How does a protein grip a surface where acidic side chains crowd together beside exposed aromatic rings? Carboxylates are costly to pull out of water unless they get polar partners, while rings favor close, nonpolar company. This site on the ribonuclease inhibitor from Dyadobacter chenwenxiniae presents both to a nanobody. Every structure here is predicted, and every shift in binding is a model's assessment of those structures, not a measurement.

Target sequence: MKIQLTIQGSSIRGISSFYDEINRVFMADEEWQIADSLDALDDLLYGGFGAARGATELEINWADVEFSRTALGYEETKRYYLGKLKPGSPFNKAFFLEKLKALNNGNGKTYFDLVMEIFSSHANITILTNQR

Starting nanobody: QVQLQESGGGLVQAGGSLRLSCAASERRIFRRTVGWFRQAPGREREFLAQITGFEQSAYYAESVKDRTTISRDNAKNTVYLEMNNLNADDTGIYFCAAMSAGRPLTTGTVKYWGQGTQVTVSS

Modelled complex:
Amino acid sequence: MKIQLTIQGSSIRGISSFYDEINRVFMADEEWQIADSLDALDDLLYGGFGAARGATELEINWADVEFSRTALGYEETKRYYLGKLKPGSPFNKAFFLEKLKALNNGNGKTYFDLVMEIFSSHANITILTNQR
Amino acid sequence: QVQLQESGGGLVQAGGSLRLSCAASERRIFRRTVGWFRQAPGREREFLAQITGFEQSAYYAESVKDRTTISRDNAKNTVYLEMNNLNADDTGIYFCAAMSAGRPLTTGTVKYWGQGTQVTVSS
Repeated sequence: MKIQLTIQGSSIRGISSFYDEINRVFMADEEWQIADSLDALDDLLYGGFGAARGATELEINWADVEFSRTALGYEETKRYYLGKLKPGSPFNKAFFLEKLKALNNGNGKTYFDLVMEIFSSHANITILTNQR
Repeated sequence: QVQLQESGGGLVQAGGSLRLSCAASERRIFRRTVGWFRQAPGREREFLAQITGFEQSAYYAESVKDRTTISRDNAKNTVYLEMNNLNADDTGIYFCAAMSAGRPLTTGTVKYWGQGTQVTVSS
């Protein structure tokens, strides 16, 4: 069954509000929310729960996508990597140091790019942007 | 169909270390959360460790966290488990597992199991 969803890109001002919007769109009928993580996003898109459940095709309209791209751009991505590198964090610091270095050299991907890669890696998902 | 393959098992002396590898046959399997379980004779499979794909967040069972390390090499599509200071209670079959989408705050559901590799700890 084809399922159609809309992400309100103008509501996304950073990573936290991105996951607020994802949870609003995908998890409205669930008693729980996904975590603010790329791994949780990837797991959601396999369609085992939430609004993606049972979808053979998933069409996502990303309204105002350029606003979201800016909000999840270089500065938000830098903050994301720095957060993973804080003392005492459970994350692989060598991995995130490499990512931060690539970002600073202009060779890294923004958080928006990482999100889009996750969506594009699911063959049954189509992202529609109504931007020029 | 074999989608995860363990290696590195065998006979180990008490007090020694093990280093297991789990190779995924496909990138779509590897990018999931990958973990390790073990099964001692007559017992149920016991969770040991897992590591997430994108953020490489490691999580360990309390009983082994002080001597266990899980790591991931994305270039080789391989996850490693190292465990030190082995004793006889560590004898069993060690399974690699790729966990599917589940609730992020709960234990995930395993979608793919490896065939298992025997580890035997001798005195």

Residues are numbered sequentially along each chain, not by an antibody scheme.

At the start, the nanobody's CDR2 loop lies against the target's helical residues L38, D39 and D42 and reaches its loop at F91 and N92. CDR1 meets target D42, Y46 and S121, and CDR3 touches target W32. Each candidate is built on, and compared with, the best sequence so far, called the working design.

The first candidate combines R31Y and T52V. Binder R31 forms a salt bridge with target D42 and a hydrogen bond to S121, while binder T52 only grazes target D39. The pair is predicted to weaken binding greatly and is dropped. The model cannot place this variant reliably, so its contacts are unknown, though losing the charge opposite D42 is a plausible cost.

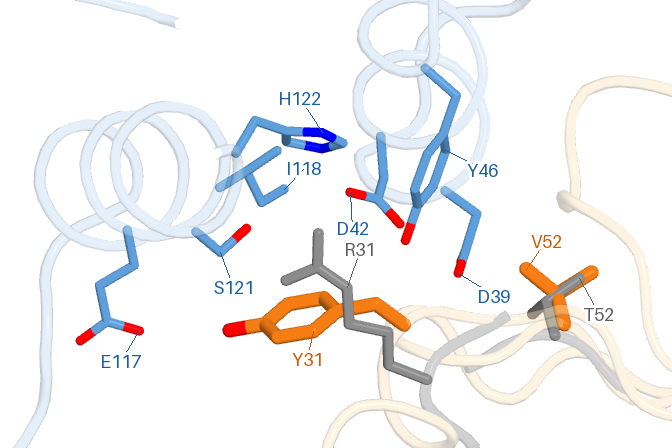
R31Y and T52V are laid onto the earlier pose near target D39, D42 and S121, with old side chains gray, new ones orange and target residues blue. Dashes in these pictures mark polar contacts in a single prediction; the text goes by what most predictions agree on, which may be fewer bonds.

Next come S57R and A58L in CDR2, where the serine rests against target F91 and the alanine just reaches P90. This is computed to be strongly favorable, and both changes enter the working design. R57 lies against target P90 and F91, and L58 makes a main-chain hydrogen bond with the backbone of P90, although binder E55 loses touch with target F96. A closer fit along this target loop probably explains the gain, but neither change can be credited alone.

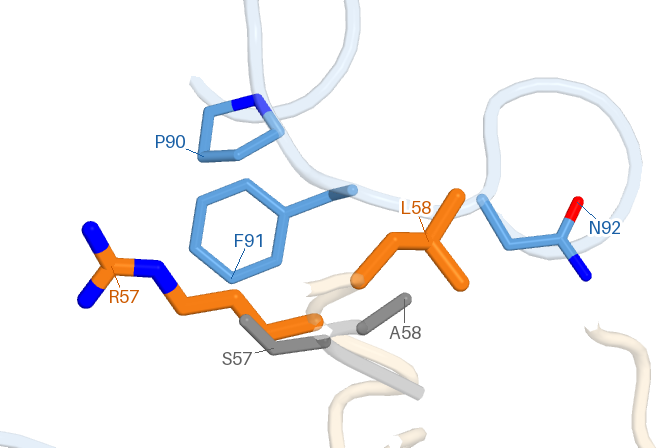
S57R and A58L are shown beside target P90, F91 and N92.

G53F, F54K and E55M alter the middle of CDR2. All three original residues hydrogen-bond to target D39 through their backbones. F54 also nestles among target L38, D39, D42 and I118, and E55 hydrogen-bonds to target Y80. The candidate is far less likely to bind, by the model, and is discarded. No dependable pose emerges. Putting a charge in place of the packed ring while removing the partner of Y80 may unseat the loop.

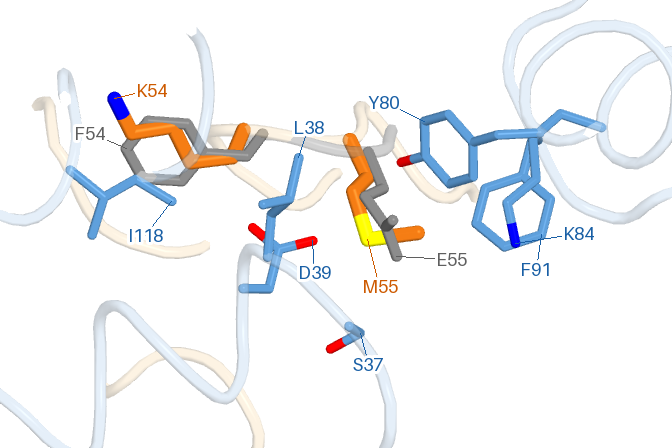
E55M and F54K appear with target L38, D39, Y80, K84 and I118.

Another candidate joins G53Y to M99G and G102R in CDR3. The backbones of G53 and G102 bond to target D39 and D43 respectively, and M99 has no lasting contact. Together the changes are expected to help, and all three are kept. Y53 preserves the backbone bond, and R102 settles against target W32 and F49. Binder R103 leaves W32, and at target Y46, binder R28 takes over from R31 and R32. Arginine suits aromatic faces near acidic residues, which may contribute, but its effect is not isolated.

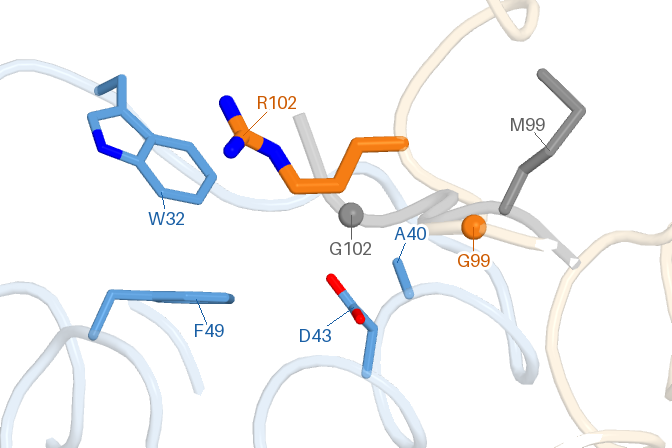
G102R and M99G are shown with target W32, A40, D43 and F49.

K111A trims a CDR3 lysine that has no regular partner on the target. Predicted binding is essentially unchanged, so K111 stays. The alanine makes no steady contact either, as expected for a position outside the interface.

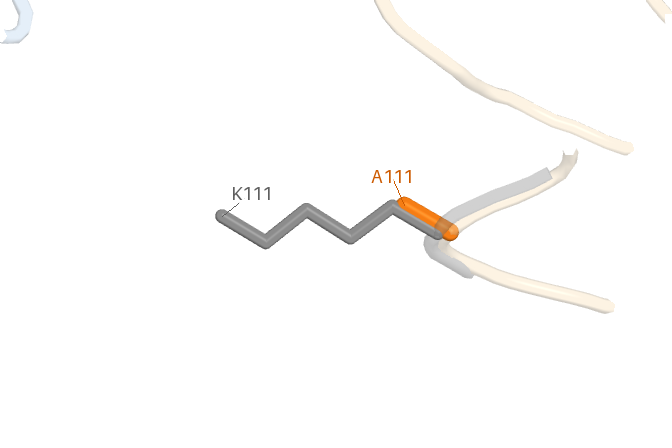
K111A is shown with no target residue close enough to draw.

R31Y, T52N and Q56Y are tried together. In the working design, R31 pairs with target D42, T52 hydrogen-bonds to target D39, and Q56 bonds to target N92 while leaning on F95. The combination is computed to be highly unfavorable and is set aside. N52 keeps the D39 bond, but Y31 only brushes the target. Y56 retains its packing and backbone pairing yet loses the other hydrogen bond to N92, and binder R32 gives up a salt bridge to target D43. The tyrosines seem to be poor substitutes for the polar groups they replace.

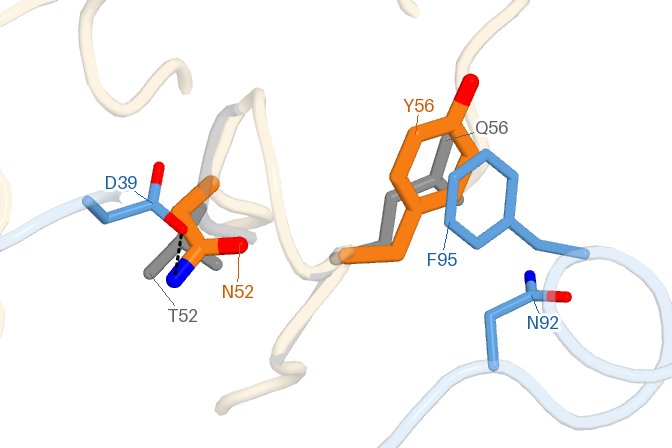
Q56Y and T52N are drawn with target D39, N92 and F95.

R103S removes a CDR3 arginine that no longer holds on to the target. The change is expected neither to help nor to hurt, and it is not adopted. S103 is also unengaged. Elsewhere, binder R102 gains a salt bridge to target D43 and binder R28 slips off target Y46, shifts that may offset each other.

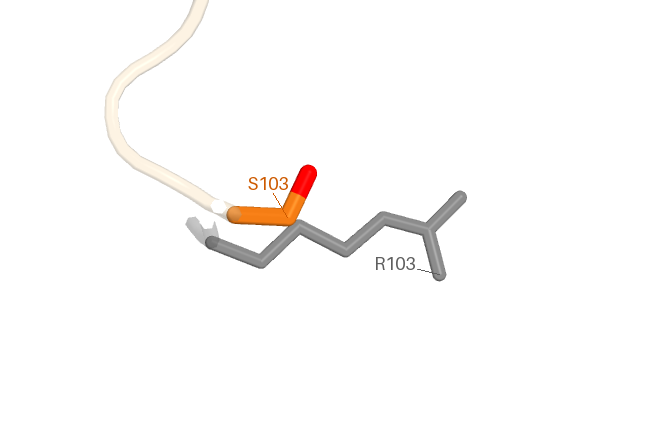
R103S appears without any target residue in drawing range.

R28K, Y53E and F54H span two loops. R28 rests on target Y46, Y53 offers its backbone to target D39, and F54 sits against target L38 and I118. The set is predicted to weaken binding, so the working design stands. H54 keeps the ring's contacts and adds a hydrogen bond to target D42, but K28 scarcely reaches Y46, and E53 brings a negative charge close to D42. Repulsion and poorer packing could outweigh the new bond.

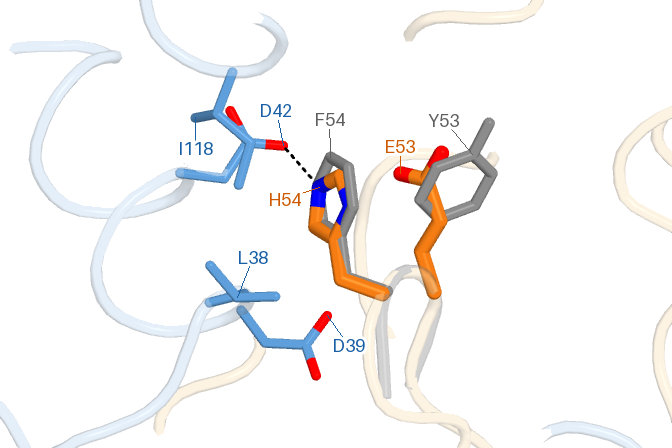
F54H and Y53E are shown against target L38, D39, D42 and I118.

A101V enlarges a CDR3 alanine that touches target D39. By the model, this candidate is more likely to bind, and it becomes the working design. V101 spans target D39 and D43. Binder R32 and S100 lose their polar links to D43, and binder T52 packs less on D39, so the extra coverage appears to more than repay those losses. Even acidic residues have carbon atoms for a small hydrophobic group to rest on.

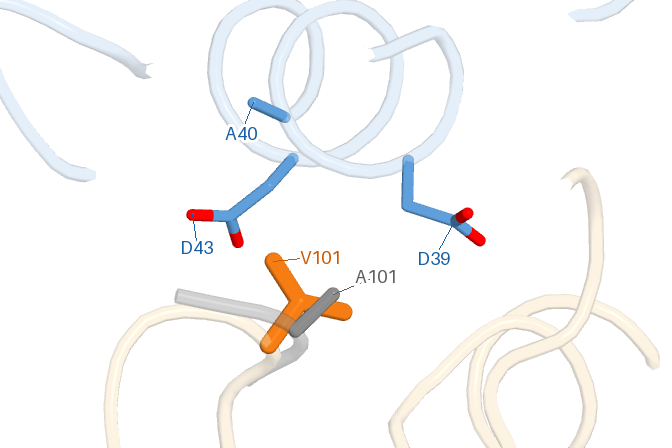
A101V is drawn beside target D39, A40 and D43.

The next candidate carries E55R, V101N and R102K. E55 sits near the like-charged target D39, but hydrogen-bonds to target Y80 and the L38 backbone and forms a salt bridge with K84. V101 covers target D39 and D43, while R102 lies on target W32 and pairs with D43. These changes are expected to hurt badly, and none is kept. R55 gains a salt bridge to D39, but loses the Y80 and L38 bonds and faces the positive K84. N101 adds hydrogen bonds, while K102 loses the D43 bridge. Relieving one repulsion seems a poor trade when it creates another and sacrifices existing partners.

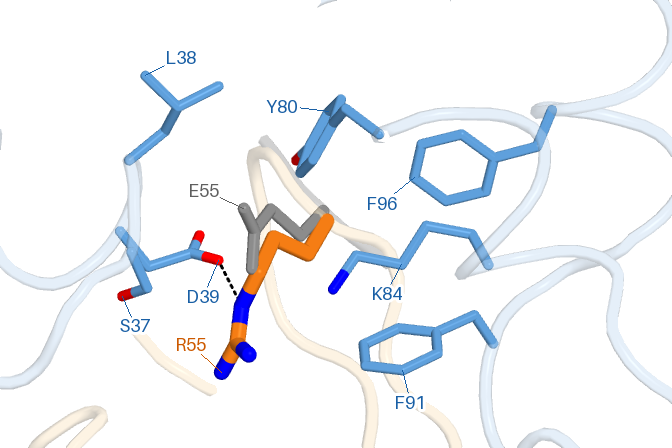
E55R is shown among target S37, L38, D39, Y80, K84 and F91.

R31K exchanges the arginine facing target D42 and S121 for another positive residue. It is computed to be about neutral, and R31 remains. The lysine keeps both interactions and adds a hydrogen bond to target Y46, suggesting that either long, positive side chain can serve here.

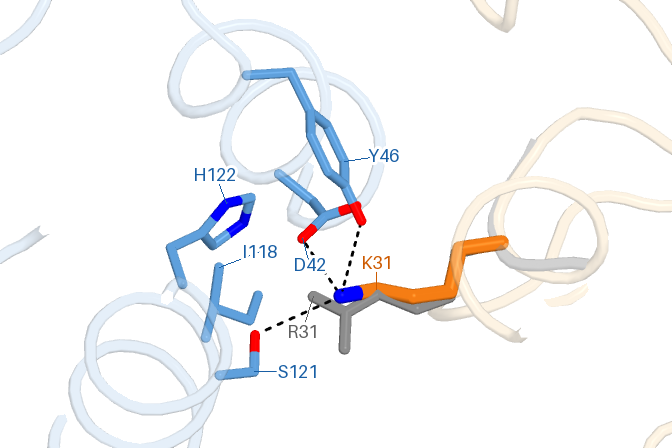
R31K appears with target D42, Y46 and S121.

F54V, E55W and Q56N replace the CDR2 residues that engage target L38 and I118, Y80 and K84, and N92 and F95, respectively. Binding is predicted to weaken sharply, and the candidate is rejected. Its position on the target is too uncertain to assign contacts. Shorter side chains at 54 and 56 may fall short of their partners, and tryptophan cannot reproduce the glutamate's salt bridge.

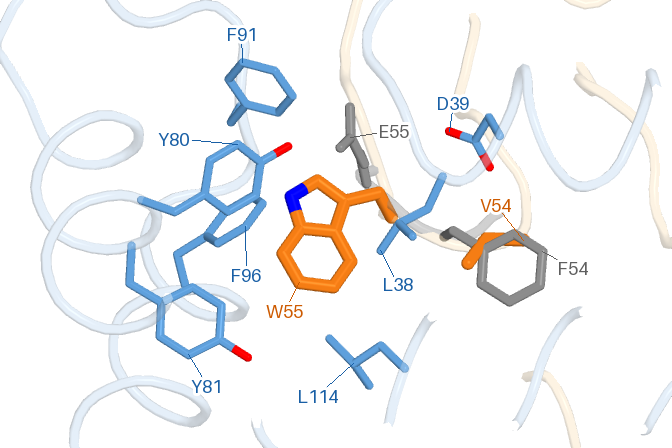
E55W and F54V are drawn with target L38, D39, Y80, F91 and F96.

R31Y is now tested alone, replacing the arginine that bonds to target D42 and S121. The change is computed to be unfavorable and is left out. Y31 merely skims target D42 and Y46, while binder R27 steps in to bond with D42, Y46 and S121. That substitution may soften the loss, and it supports the idea that this patch favors a positive charge.

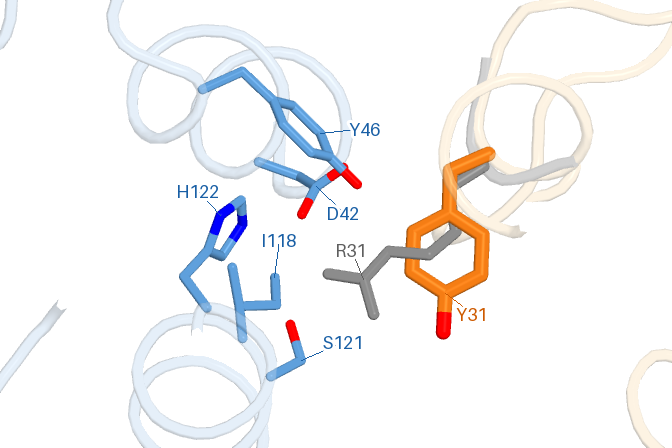
R31Y is shown near target D42, Y46, I118 and S121.

F54W and L58I are both conservative changes. F54 occupies the patch around target L38 and I118, and L58 pairs with the backbone of target P90 while touching N92. The candidate is about as likely to bind as before, by the model, so neither is taken up. W54 keeps the old contacts, reaches target E117 and hydrogen-bonds to D42, while I58 behaves like the leucine. There seems to be room for a larger ring, with no clear reward in this pairing.

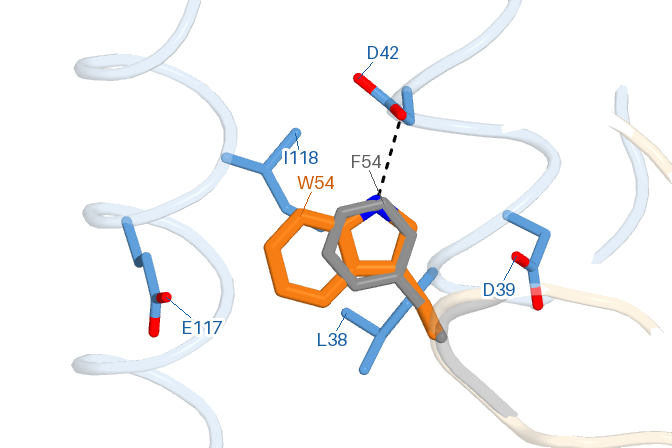
F54W is drawn against target L38, D39, D42, E117 and I118.

V101P, P104R and G108R all fall in CDR3. Of the original residues, only V101 consistently touches the target, at D39 and D43. The trio is expected to hurt and is not retained. P101 covers the same residues and neither arginine finds a steady partner, so the contacts do not explain the result.

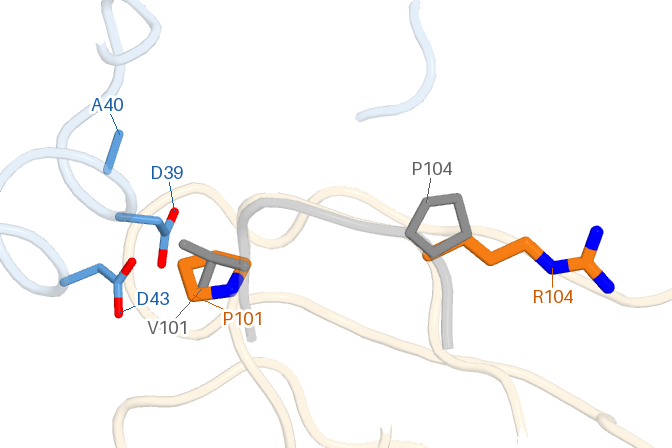
V101P and P104R appear with target D39, A40 and D43.

R31N, Y53G and Q56S shorten three side chains. R31 pairs with target D42, Y53 bonds through its backbone to target D39, and Q56 engages target N92 and F95. The model finds this candidate much less likely to bind, and the working design is unchanged. It yields no trustworthy pose. Lost charge at 31 and lost reach at 56 are plausible causes, though the return to glycine at 53 may also matter.

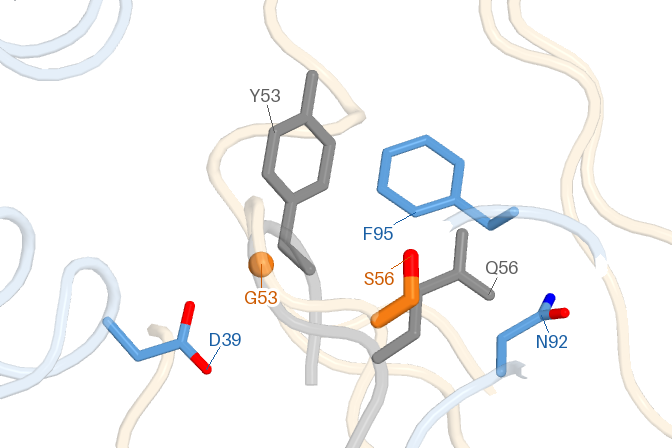
Q56S and Y53G are shown with target D39, N92 and F95.

R31K is then paired with V101Y, changing the arginine at target D42 and S121 and the valine over target D39 and D43. The pair is predicted to weaken binding severely and is dropped. K31 keeps the arginine's bonds, while Y101 touches target A40 as well as D39 and D43. Because R31K alone is about neutral, the tyrosine is the likely cause, perhaps because its ring is too bulky to sit comfortably against this helix.

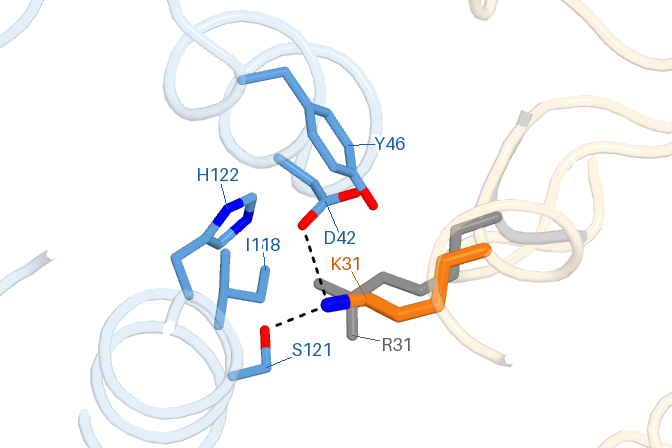
R31K is drawn beside target D42, Y46, S121 and H122.

The best design overall carries G53Y, S57R, A58L, M99G, A101V and G102R. By the model, it is far more likely to bind than the starting nanobody, and its interface is predicted with confidence.

Final nanobody: QVQLQESGGGLVQAGGSLRLSCAASERRIFRRTVGWFRQAPGREREFLAQITYFEQRLYYAESVKDRTTISRDNAKNTVYLEMNNLNADDTGIYFCAAGSVRRPLTTGTVKYWGQGTQVTVSS

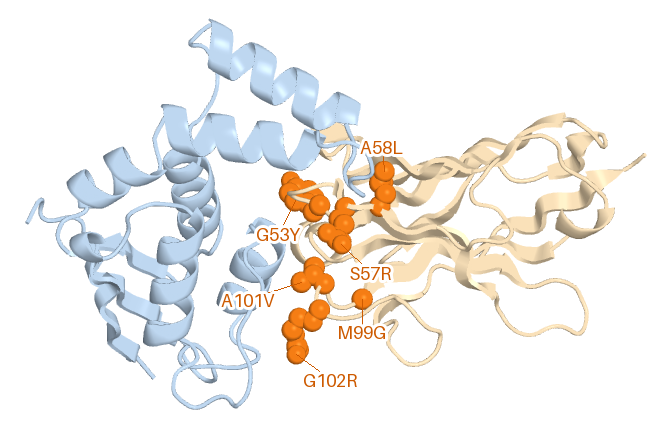
The whole final complex shows the target in pale blue and the binder in pale orange, with side chains that differ from the start as orange spheres.

The predictions favor a binder anchored by CDR2, with the backbone of positions 53 to 55 gathered around target D39. They favor a large hydrophobic ring at 54 against target L38 and I118, glutamate at 55 for target Y80 and K84, and glutamine at 56 for target N92. Arginine at 57 with leucine or isoleucine at 58 suits the target loop at P90 and F91. These CDR2 preferences all come from grouped changes, so the share of each position is uncertain.

Single changes give firmer support to arginine or lysine at binder position 31, opposite target D42, and to a compact valine at 101, over target D39 and D43. Arginine at 102 appears to suit target W32 and D43 together. The predictions argue against removing the charge at 31, placing a bulky ring at 101, putting an acid at 53 or reversing the charge at 55. Despite the site's acidity, they show no benefit from positive charges that have no partner to reach.